Engineer: The target is the thiol:disulfide interchange protein DsbD N-terminal domain-containing protein from Deinococcus.

Target sequence: MIPALLLAATLGGAPSVPALTVSVRPPPGVGFNVRGPSLITVQAGTYRREFPLTGVPDPTYPDAFRAVRPLSVRLPARVRGPVTLHAHLFLCDRVSGVCTVQEHTRRVTLKAGTTVPVVLQLPAER

Starting minibinder: NNGGVKIKLTTEKKKVKKDKDGSAIVEKEEIKTLRFETKKDFLKFLKLVDTSPELMKIYEEAKQ

Predicted structure:
């Protein structure tokens, strides 16, 4: 009885929750300032969460991370409609010495039960 | 001049292609960039961010 109930819950009741991964790709020579609180805000209806980005150190340039790790987000199962991503990024170019703050706003529509990869390709300064 | 912090704001709007395989539909992307003349100005701005609860307030301050 107990094993059958657990098997039934596993087979028929396992939640398929919408999820996304967010990757941020800076242009060459641009890193994420280590003092800048780079983060991504995920918003969908009443759901709103801020996710600080985890930096990957650059031993040749200690003032900036060379990359940030991909962010994994699991959304509540009831989330429907578009998901808005607000990225707040604190960047420094090691070649020019120029630092910027970039805000990216992107809307994404997800399907239930699908992990959606999102790539934010940062523009080069021209 | 913004109280000794020198900032250039640019705004870029892009139409982003939809992903038709059913994994994502991306409708548009908006990018706002604050460019700092010096690293010292950038670091001063970071201290202001600590005192401001939201980036929208930082945007309004940078416009002055």

Analyst: Every structure and binding effect here is a computed estimate, presumably sensible but never measured.

Engineer: In the first round, binder loop residue Ile25 grazes target Arg107, Val108 and Thr109, while Phe45, in the first helix, rests on target Val101. Give me a call on p.Ile25Ser/p.Phe45Ile: keep, cut or indifferent?

Analyst: Cut; predicted binding worsens, and no reliable complex emerges. Both side chains shrink, so lost hydrophobic contact is plausible, but either could be responsible.

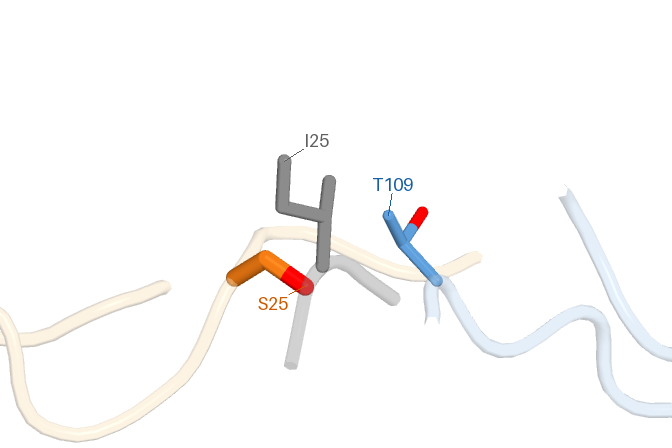
Close-up of p.Ile25Ser near target Thr109, with the old side chain gray, the new one orange and target residues blue. Only one of the repeated predictions is pictured each time, with dashes for its possible hydrogen bonds; the text goes by what most predictions agree on, which may be fewer bonds.

Engineer: Arg35, on the binder's second strand, lies against target Val98 and Thr100. Is binding predicted to be better or worse after p.Arg35Lys?

Analyst: Neither, it should be similar, so the baseline stays. Lysine keeps those contacts and hydrogen-bonds to the backbone of target Arg126. Either long, positive side chain seems to serve.

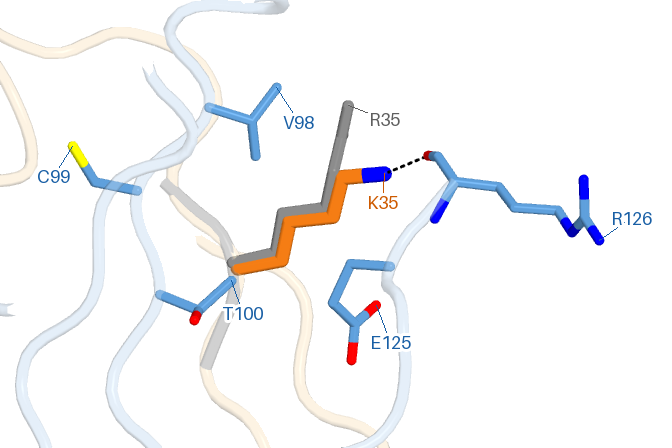
p.Arg35Lys with target Val98, Thr100 and Arg126.

Engineer: In the first helix, Lys39 forms a salt bridge with target Asp63, and Phe42 nestles against target Asn33, Phe90, Cys92 and Cys99. Is p.Lys39Arg/p.Phe42Val an upgrade or a downgrade?

Analyst: A large predicted downgrade, with no dependable binding pose. Arginine preserves the charge, so I suspect valine is too small to replace the ring, though the pair isn't separated.

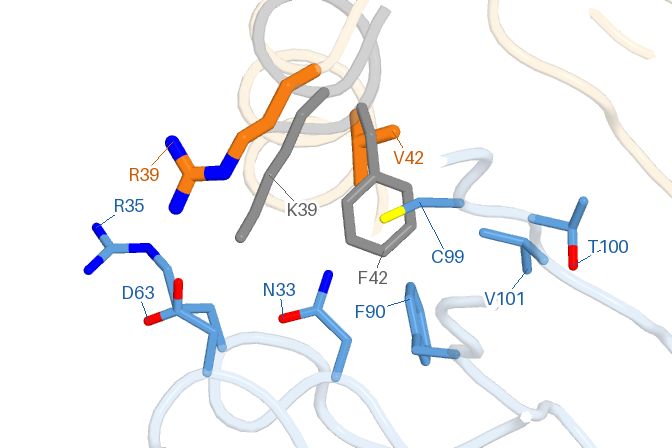
p.Lys39Arg/p.Phe42Val with target Asn33, Asp63, Phe90 and Cys99.

Engineer: Back to Ile25, which skims target residues 107 to 109. True or false: p.Ile25Leu would boost predicted affinity.

Analyst: False; it stays about level, and we keep isoleucine. Leucine finds no lasting contact, and binder Phe36 slips off target Thr100. The light touch at position 25 appears dispensable.

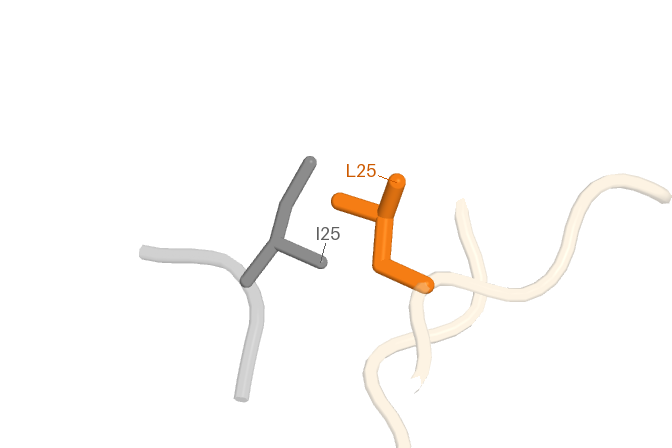
p.Ile25Leu, with the old binder laid onto the new pose and no target residue near enough to draw.

Engineer: Glu29, on the second strand, hydrogen-bonds to target His104 and forms a salt bridge with target Arg106. Phe45 touches target Val101. Where does p.Glu29Arg/p.Phe45Lys land relative to the baseline?

Analyst: Far below it in the predictions, without a trustworthy pose. Arg29 would face a like charge, and Lys45 would bring charge to a hydrophobic contact. Either could hurt.

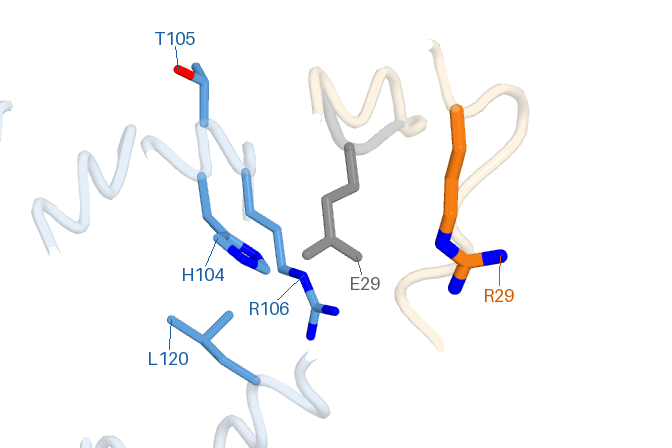
p.Glu29Arg, laid onto the earlier design's pose, with target His104 and Arg106.

Engineer: In the first helix, Leu46 sits against target Arg35, Gly36 and Phe90, and Val49 brushes target Pro37. Keep, cut or indifferent on p.Leu46Asn/p.Val49Ile?

Analyst: Cut; predicted binding falls sharply and the pose becomes uncertain. Polar asparagine probably suits the Phe90 surface poorly, although the bulkier isoleucine may contribute.

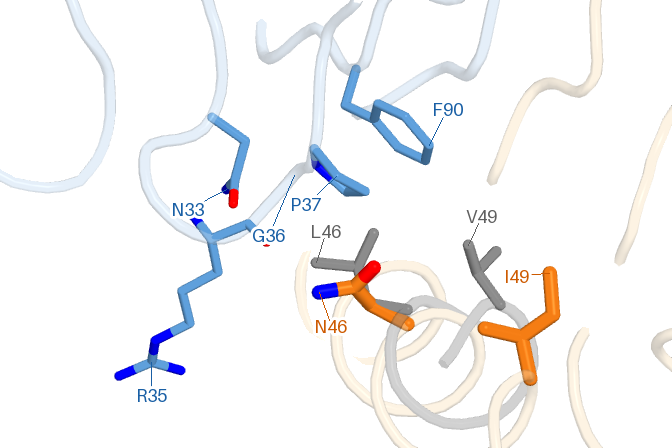
p.Leu46Asn/p.Val49Ile, laid onto the earlier design's pose, with target Arg35, Gly36, Pro37 and Phe90.

Engineer: Lys14, on the first strand, has no regular target partner, and loop residue Glu27 only grazes target Arg107. Better or worse after p.Lys14Arg/p.Glu27Asp?

Analyst: Better, by prediction, and this becomes the baseline. Arg14 hydrogen-bonds to the backbone of target Gln121, Asp27 makes no stable contact, and binder Phe36 eases off target Thr100. Arginine's reach and extra hydrogen-bond donors may explain the gain, but neither mutation is tested alone.

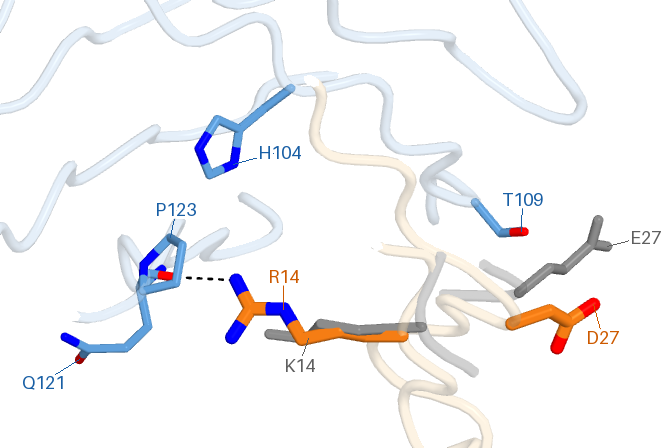
p.Lys14Arg/p.Glu27Asp with target Thr109 and Gln121.

Engineer: In this baseline, loop residue Val26 has no consistent contact with the target. Is p.Val26Gly an upgrade or a downgrade?

Analyst: A predicted upgrade, and it carries forward. Gly26 only brushes target Arg107, which hardly explains the gain. Perhaps glycine's backbone freedom lets the loop settle more comfortably.

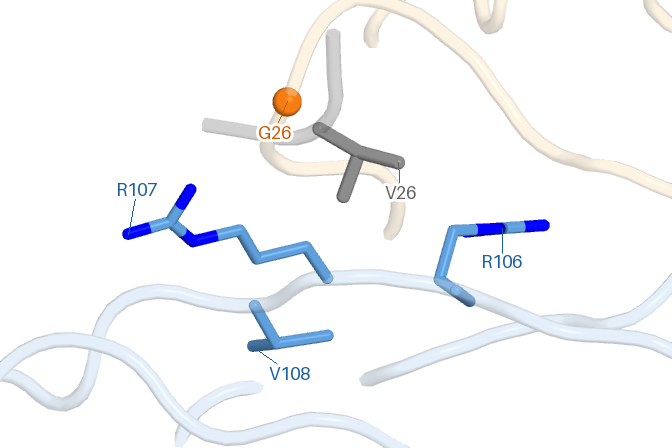
p.Val26Gly with target Arg106, Arg107 and Val108.

Engineer: Lys8, on the first strand, makes no persistent target contact, while loop residue Val16 leans on target Arg106. True or false: p.Lys8Arg/p.Val16Phe raises predicted affinity.

Analyst: False; it is essentially unchanged, so neither is kept. Arg8 stays unengaged and Phe16 leans on the same arginine. Binder Asp27 picks up target Arg107, and Glu29 hydrogen-bonds to target His104, without evident benefit.

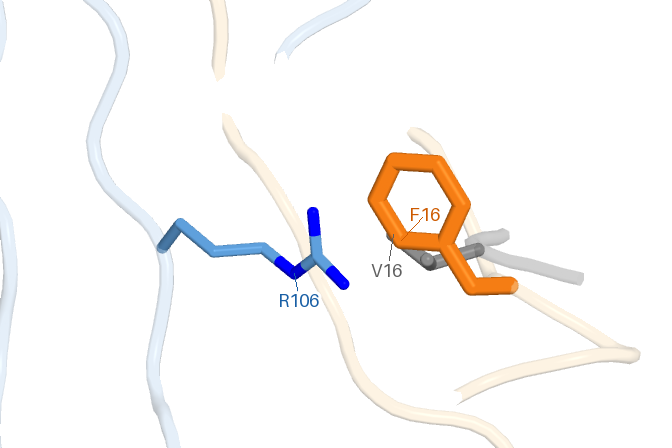
p.Val16Phe beside target Arg106.

Engineer: Met56, in the second helix, lightly touches target His88. Where does p.Met56Lys land against the baseline?

Analyst: Below it, as modelled. Lysine grazes target Pro37 instead. Binder Lys63 gains contact with target Glu103, but Val49 loses target Phe90. A charge here may disturb how the helices sit on that hydrophobic surface.

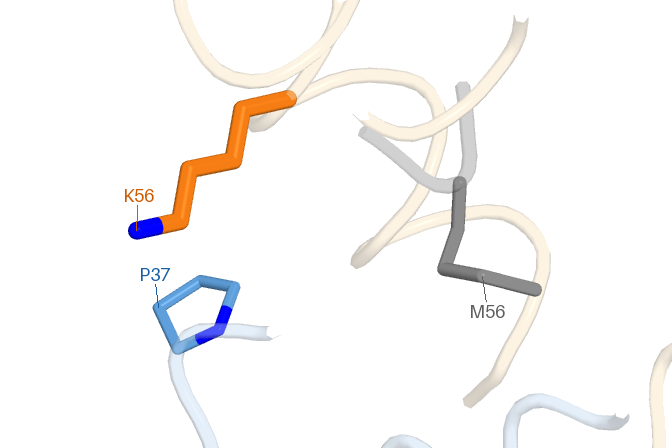
p.Met56Lys near target Pro37, with the old binder laid onto the new pose.

Engineer: Its neighbor Leu55 has no settled contact with the target. What's your call on p.Leu55Phe?

Analyst: Cut; predicted binding worsens. Yet the ring reaches target His88, Phe90 and Val101, and binder Tyr59 gains target Glu103. Those contacts don't explain the loss. The added bulk might strain the binder's own packing.

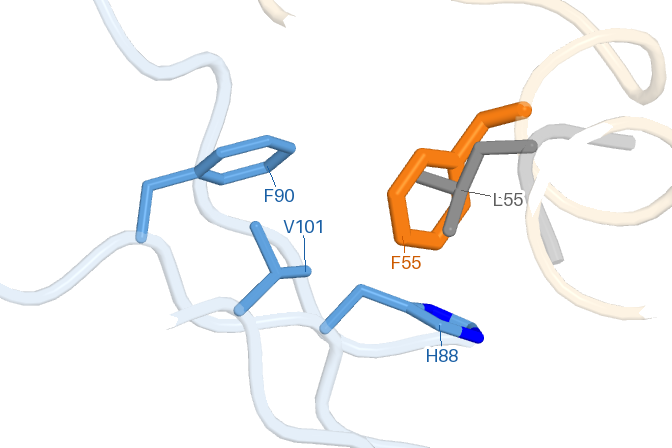
p.Leu55Phe with target His88, Phe90 and Val101.

Engineer: Phe36, on the second strand, pairs its backbone with target Cys99 and rests on target Val101. Leu43, in the first helix, skims target Arg35. Better or worse after p.Phe36Ile/p.Leu43Glu?

Analyst: Much worse, apparently: the prediction finds no convincing pose. Removing a ring and swapping a leucine for an acid could each loosen the packing between strand and helix.

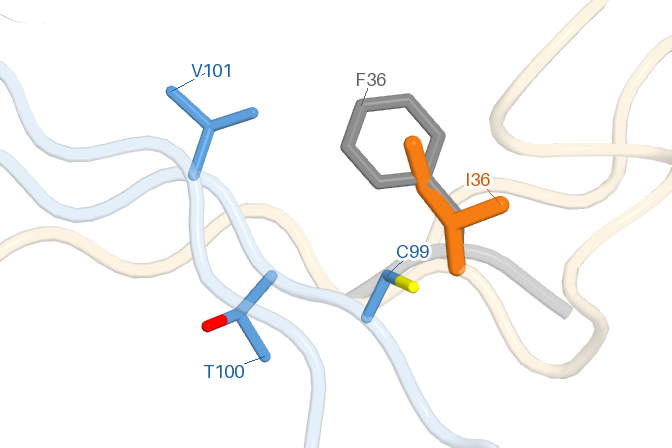
p.Phe36Ile with target Cys99, Thr100 and Val101.

Engineer: On the same strand, Lys32 shares backbone hydrogen bonding with target Glu103, and Thr33 lies against target Thr100 and Gln102. Is p.Lys32Gln/p.Thr33Gln an upgrade or a downgrade?

Analyst: A steep predicted downgrade, with no reliable docking. Glutamine can still pair through its backbone, so the cause may be losing strand-favoring threonine, or losing a positive charge near Glu103.

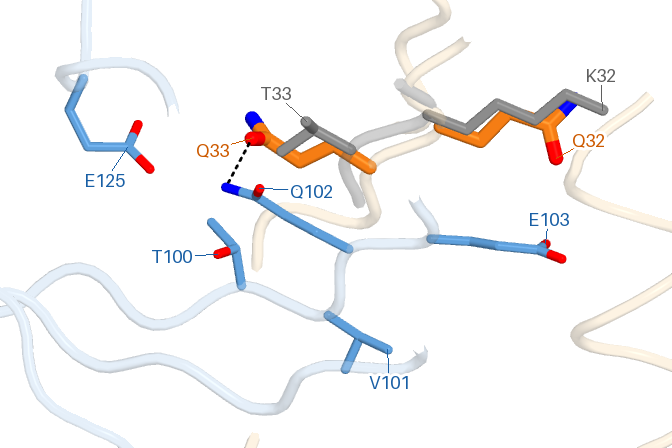
p.Lys32Gln/p.Thr33Gln with target Thr100, Gln102 and Glu103.

Engineer: Lys28, on the second strand, just reaches target Arg106, and loop residue Asp50 grazes target Arg35 and Pro37. True or false: p.Lys28Tyr/p.Asp50Val boosts predicted affinity.

Analyst: False; it goes down. Neither replacement holds a target contact, and binder Phe45 and Val49 both leave target Phe90. Asp50 may help position the end of the first helix, though the tyrosine could also be responsible.

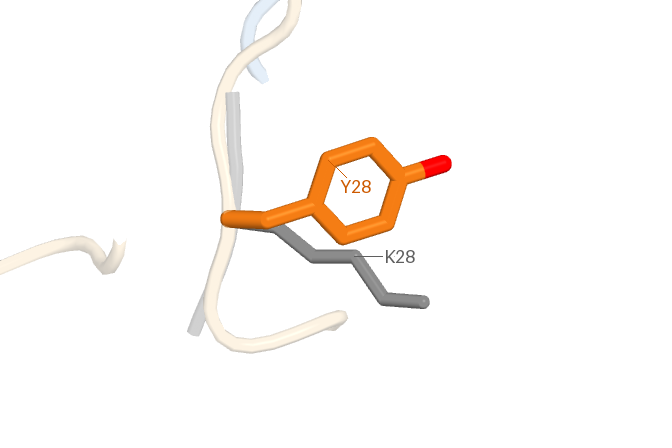
p.Lys28Tyr, with no target residue near enough to draw.

Engineer: Loop residue Ala24 doesn't reliably touch the target, while Phe45 now contacts target Phe90 and Val101. Where does p.Ala24Glu/p.Phe45Ala land?

Analyst: Far below the baseline, with no credible predicted complex. Alanine would leave a gap where the ring sat. Isoleucine, lysine and alanine at 45 all accompany a lost pose, which is suggestive, but each comes with another mutation.

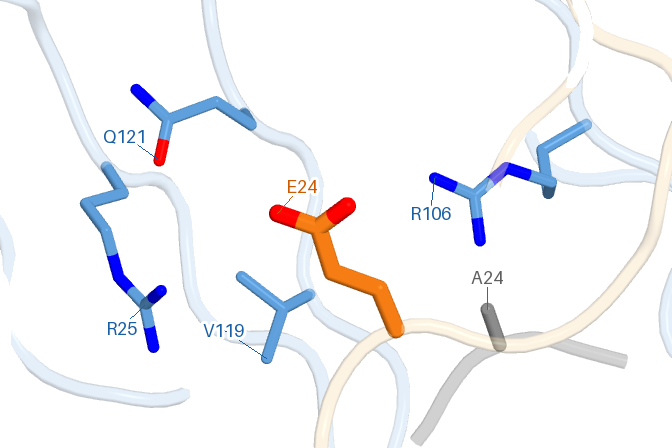
p.Ala24Glu with target Arg25, Arg106, Val119 and Gln121.

Engineer: Glu30, on the second strand, pairs its backbone with target Thr105. Ala62, in the second helix, has no regular target contact. Keep, cut or indifferent on p.Glu30Arg/p.Ala62Leu?

Analyst: Keep; predicted binding improves greatly, giving a new baseline. Arg30 retains the pairing, and Leu62 reaches target Val101 and Glu103. Binder Lys39 adds a hydrogen bond to target Tyr61 and contact with Cys99, while Tyr59 hydrogen-bonds to target His88. Binder Phe45 and Val49 come off target Phe90, and Phe45 also leaves Val101. Leucine may fill space that alanine couldn't, reseating the helices, but the credit belongs to the pair.

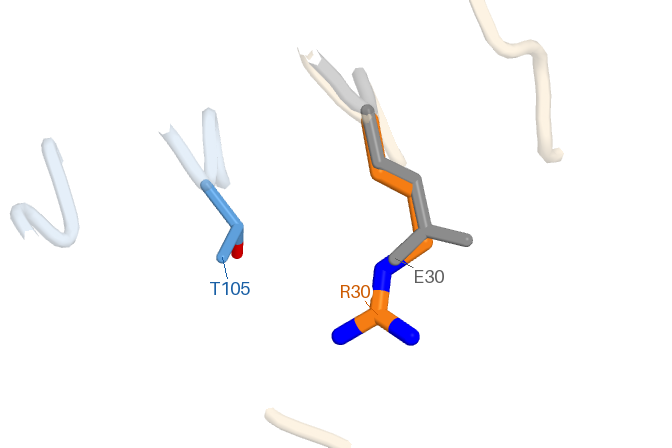
p.Glu30Arg beside target Thr105.

Engineer: Lys32 still pairs with target Glu103, and Leu43 now presses against target Arg35. Better or worse after p.Lys32Val/p.Leu43Met?

Analyst: Much worse, the prediction says, although both contacts survive. Binder Phe45 regains target Val101 and Leu46 regains Gly36, but Tyr59 loses target His88 and Leu62 loses Val101. The second helix seems to shift. As with glutamine, removing the charge at 32 could matter, though methionine may share the blame.

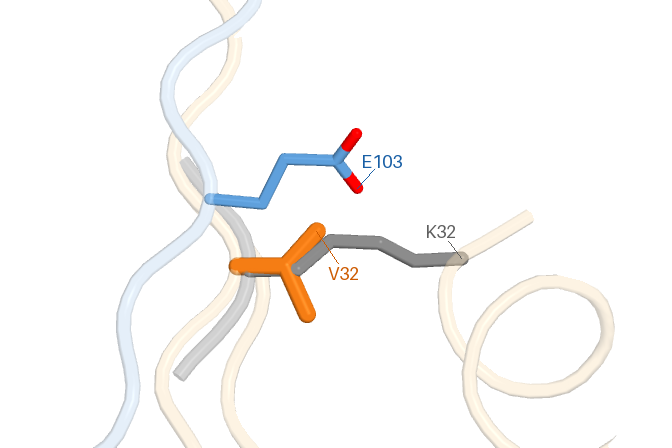
p.Lys32Val beside target Glu103.

Engineer: Glu29 lies against target Arg106, and Phe42 contacts target Asn33, Phe90, Cys92, Cys99 and Val101. Is p.Glu29Lys/p.Phe42Gln an upgrade or a downgrade?

Analyst: A large predicted downgrade. Lys29 puts positive charge beside Arg106. Gln42 touches Cys99 and hydrogen-bonds to target Asn33 and the Thr100 backbone, but abandons Phe90, Cys92 and Val101. Among other shifts, binder Arg14 and Lys39 lose their hydrogen bonds to target Gln121 and Tyr61. Repulsion and lost aromatic packing are both plausible causes, echoing the earlier arginine at 29 and valine at 42.

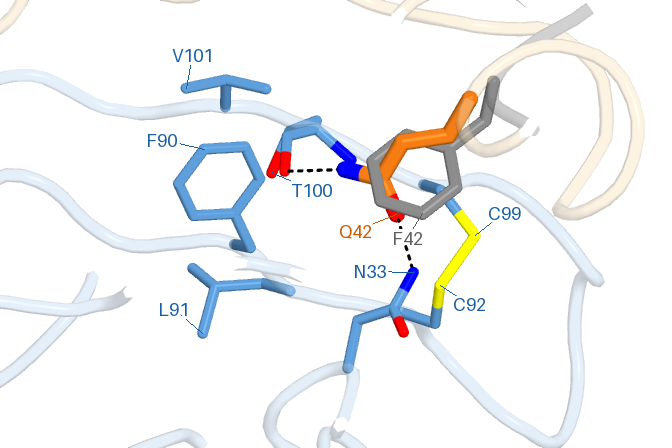
p.Phe42Gln with target Asn33, Phe90, Cys92, Cys99, Thr100 and Val101.

Engineer: Arg30 pairs with target Thr105, and Leu46 rests on target Arg35 and Phe90. True or false: p.Arg30Leu/p.Leu46Asn increases predicted affinity.

Analyst: False; it drops, so the baseline stands. Leu30 keeps the backbone pairing, while Asn46 keeps Phe90 but loses Arg35. Both variants with Asn46 fare worse, suggesting a hydrophobic preference there, though losing Arg30 may also count.

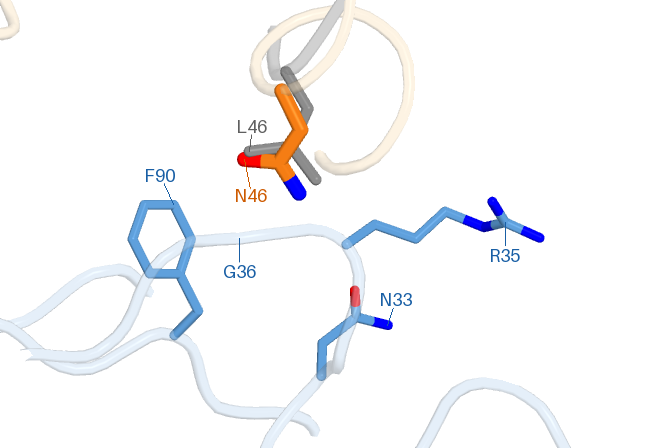
p.Leu46Asn with target Asn33, Arg35, Gly36 and Phe90.

Engineer: Which design comes out best overall?

Analyst: The one carrying p.Lys14Arg/p.Val26Gly/p.Glu27Asp/p.Glu30Arg/p.Ala62Leu. It is predicted to bind far better than the start, with a confidently modelled interface.

Final sequence: NNGGVKIKLTTEKRKVKKDKDGSAIGDKERIKTLRFETKKDFLKFLKLVDTSPELMKIYEELKQ

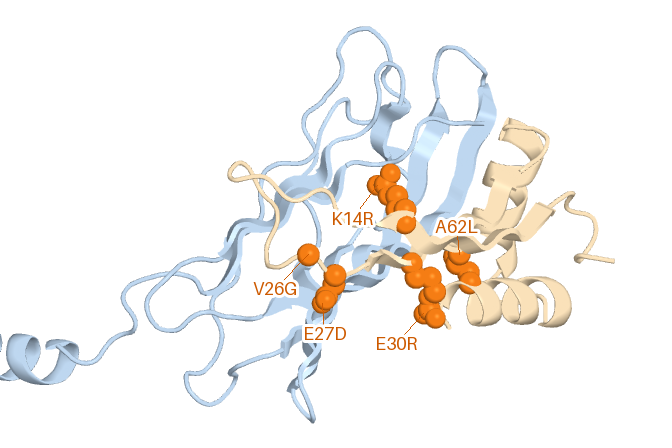
The final complex, with the target pale blue, the binder pale orange and side chains that differ from the start as orange spheres.

Engineer: So what does this target want from a binder?

Analyst: The predictions favor a strand that extends the target's sheet, with binder positions 30, 32, 34 and 36 pairing to target Thr105, Glu103, Val101 and Cys99. Backbone pairing alone seems insufficient: the best design also keeps Lys32, Thr33 and Phe36, and accepts a long, positive side chain at 35, where lysine matched arginine earlier.

Beside that strand, they favor hydrophobic cover for target Phe90, Cys92, Cys99 and Val101, supplied by aromatic Phe42 together with Leu34, Phe36, Leu46 and Leu62. Around the edge, binder Lys39 meets target Asp63 and Tyr61, Arg14 reaches the target's Gln121 backbone, and Tyr59 meets target His88. Glycine is preferred at loop position 26.

The predictions argue against lysine at 56 and phenylalanine at 55. Less certainly, since these come from paired mutations, they disfavor positive charge at 29 beside target Arg106, replacing the rings at 36, 42 or 45 with smaller or polar side chains, and asparagine at 46.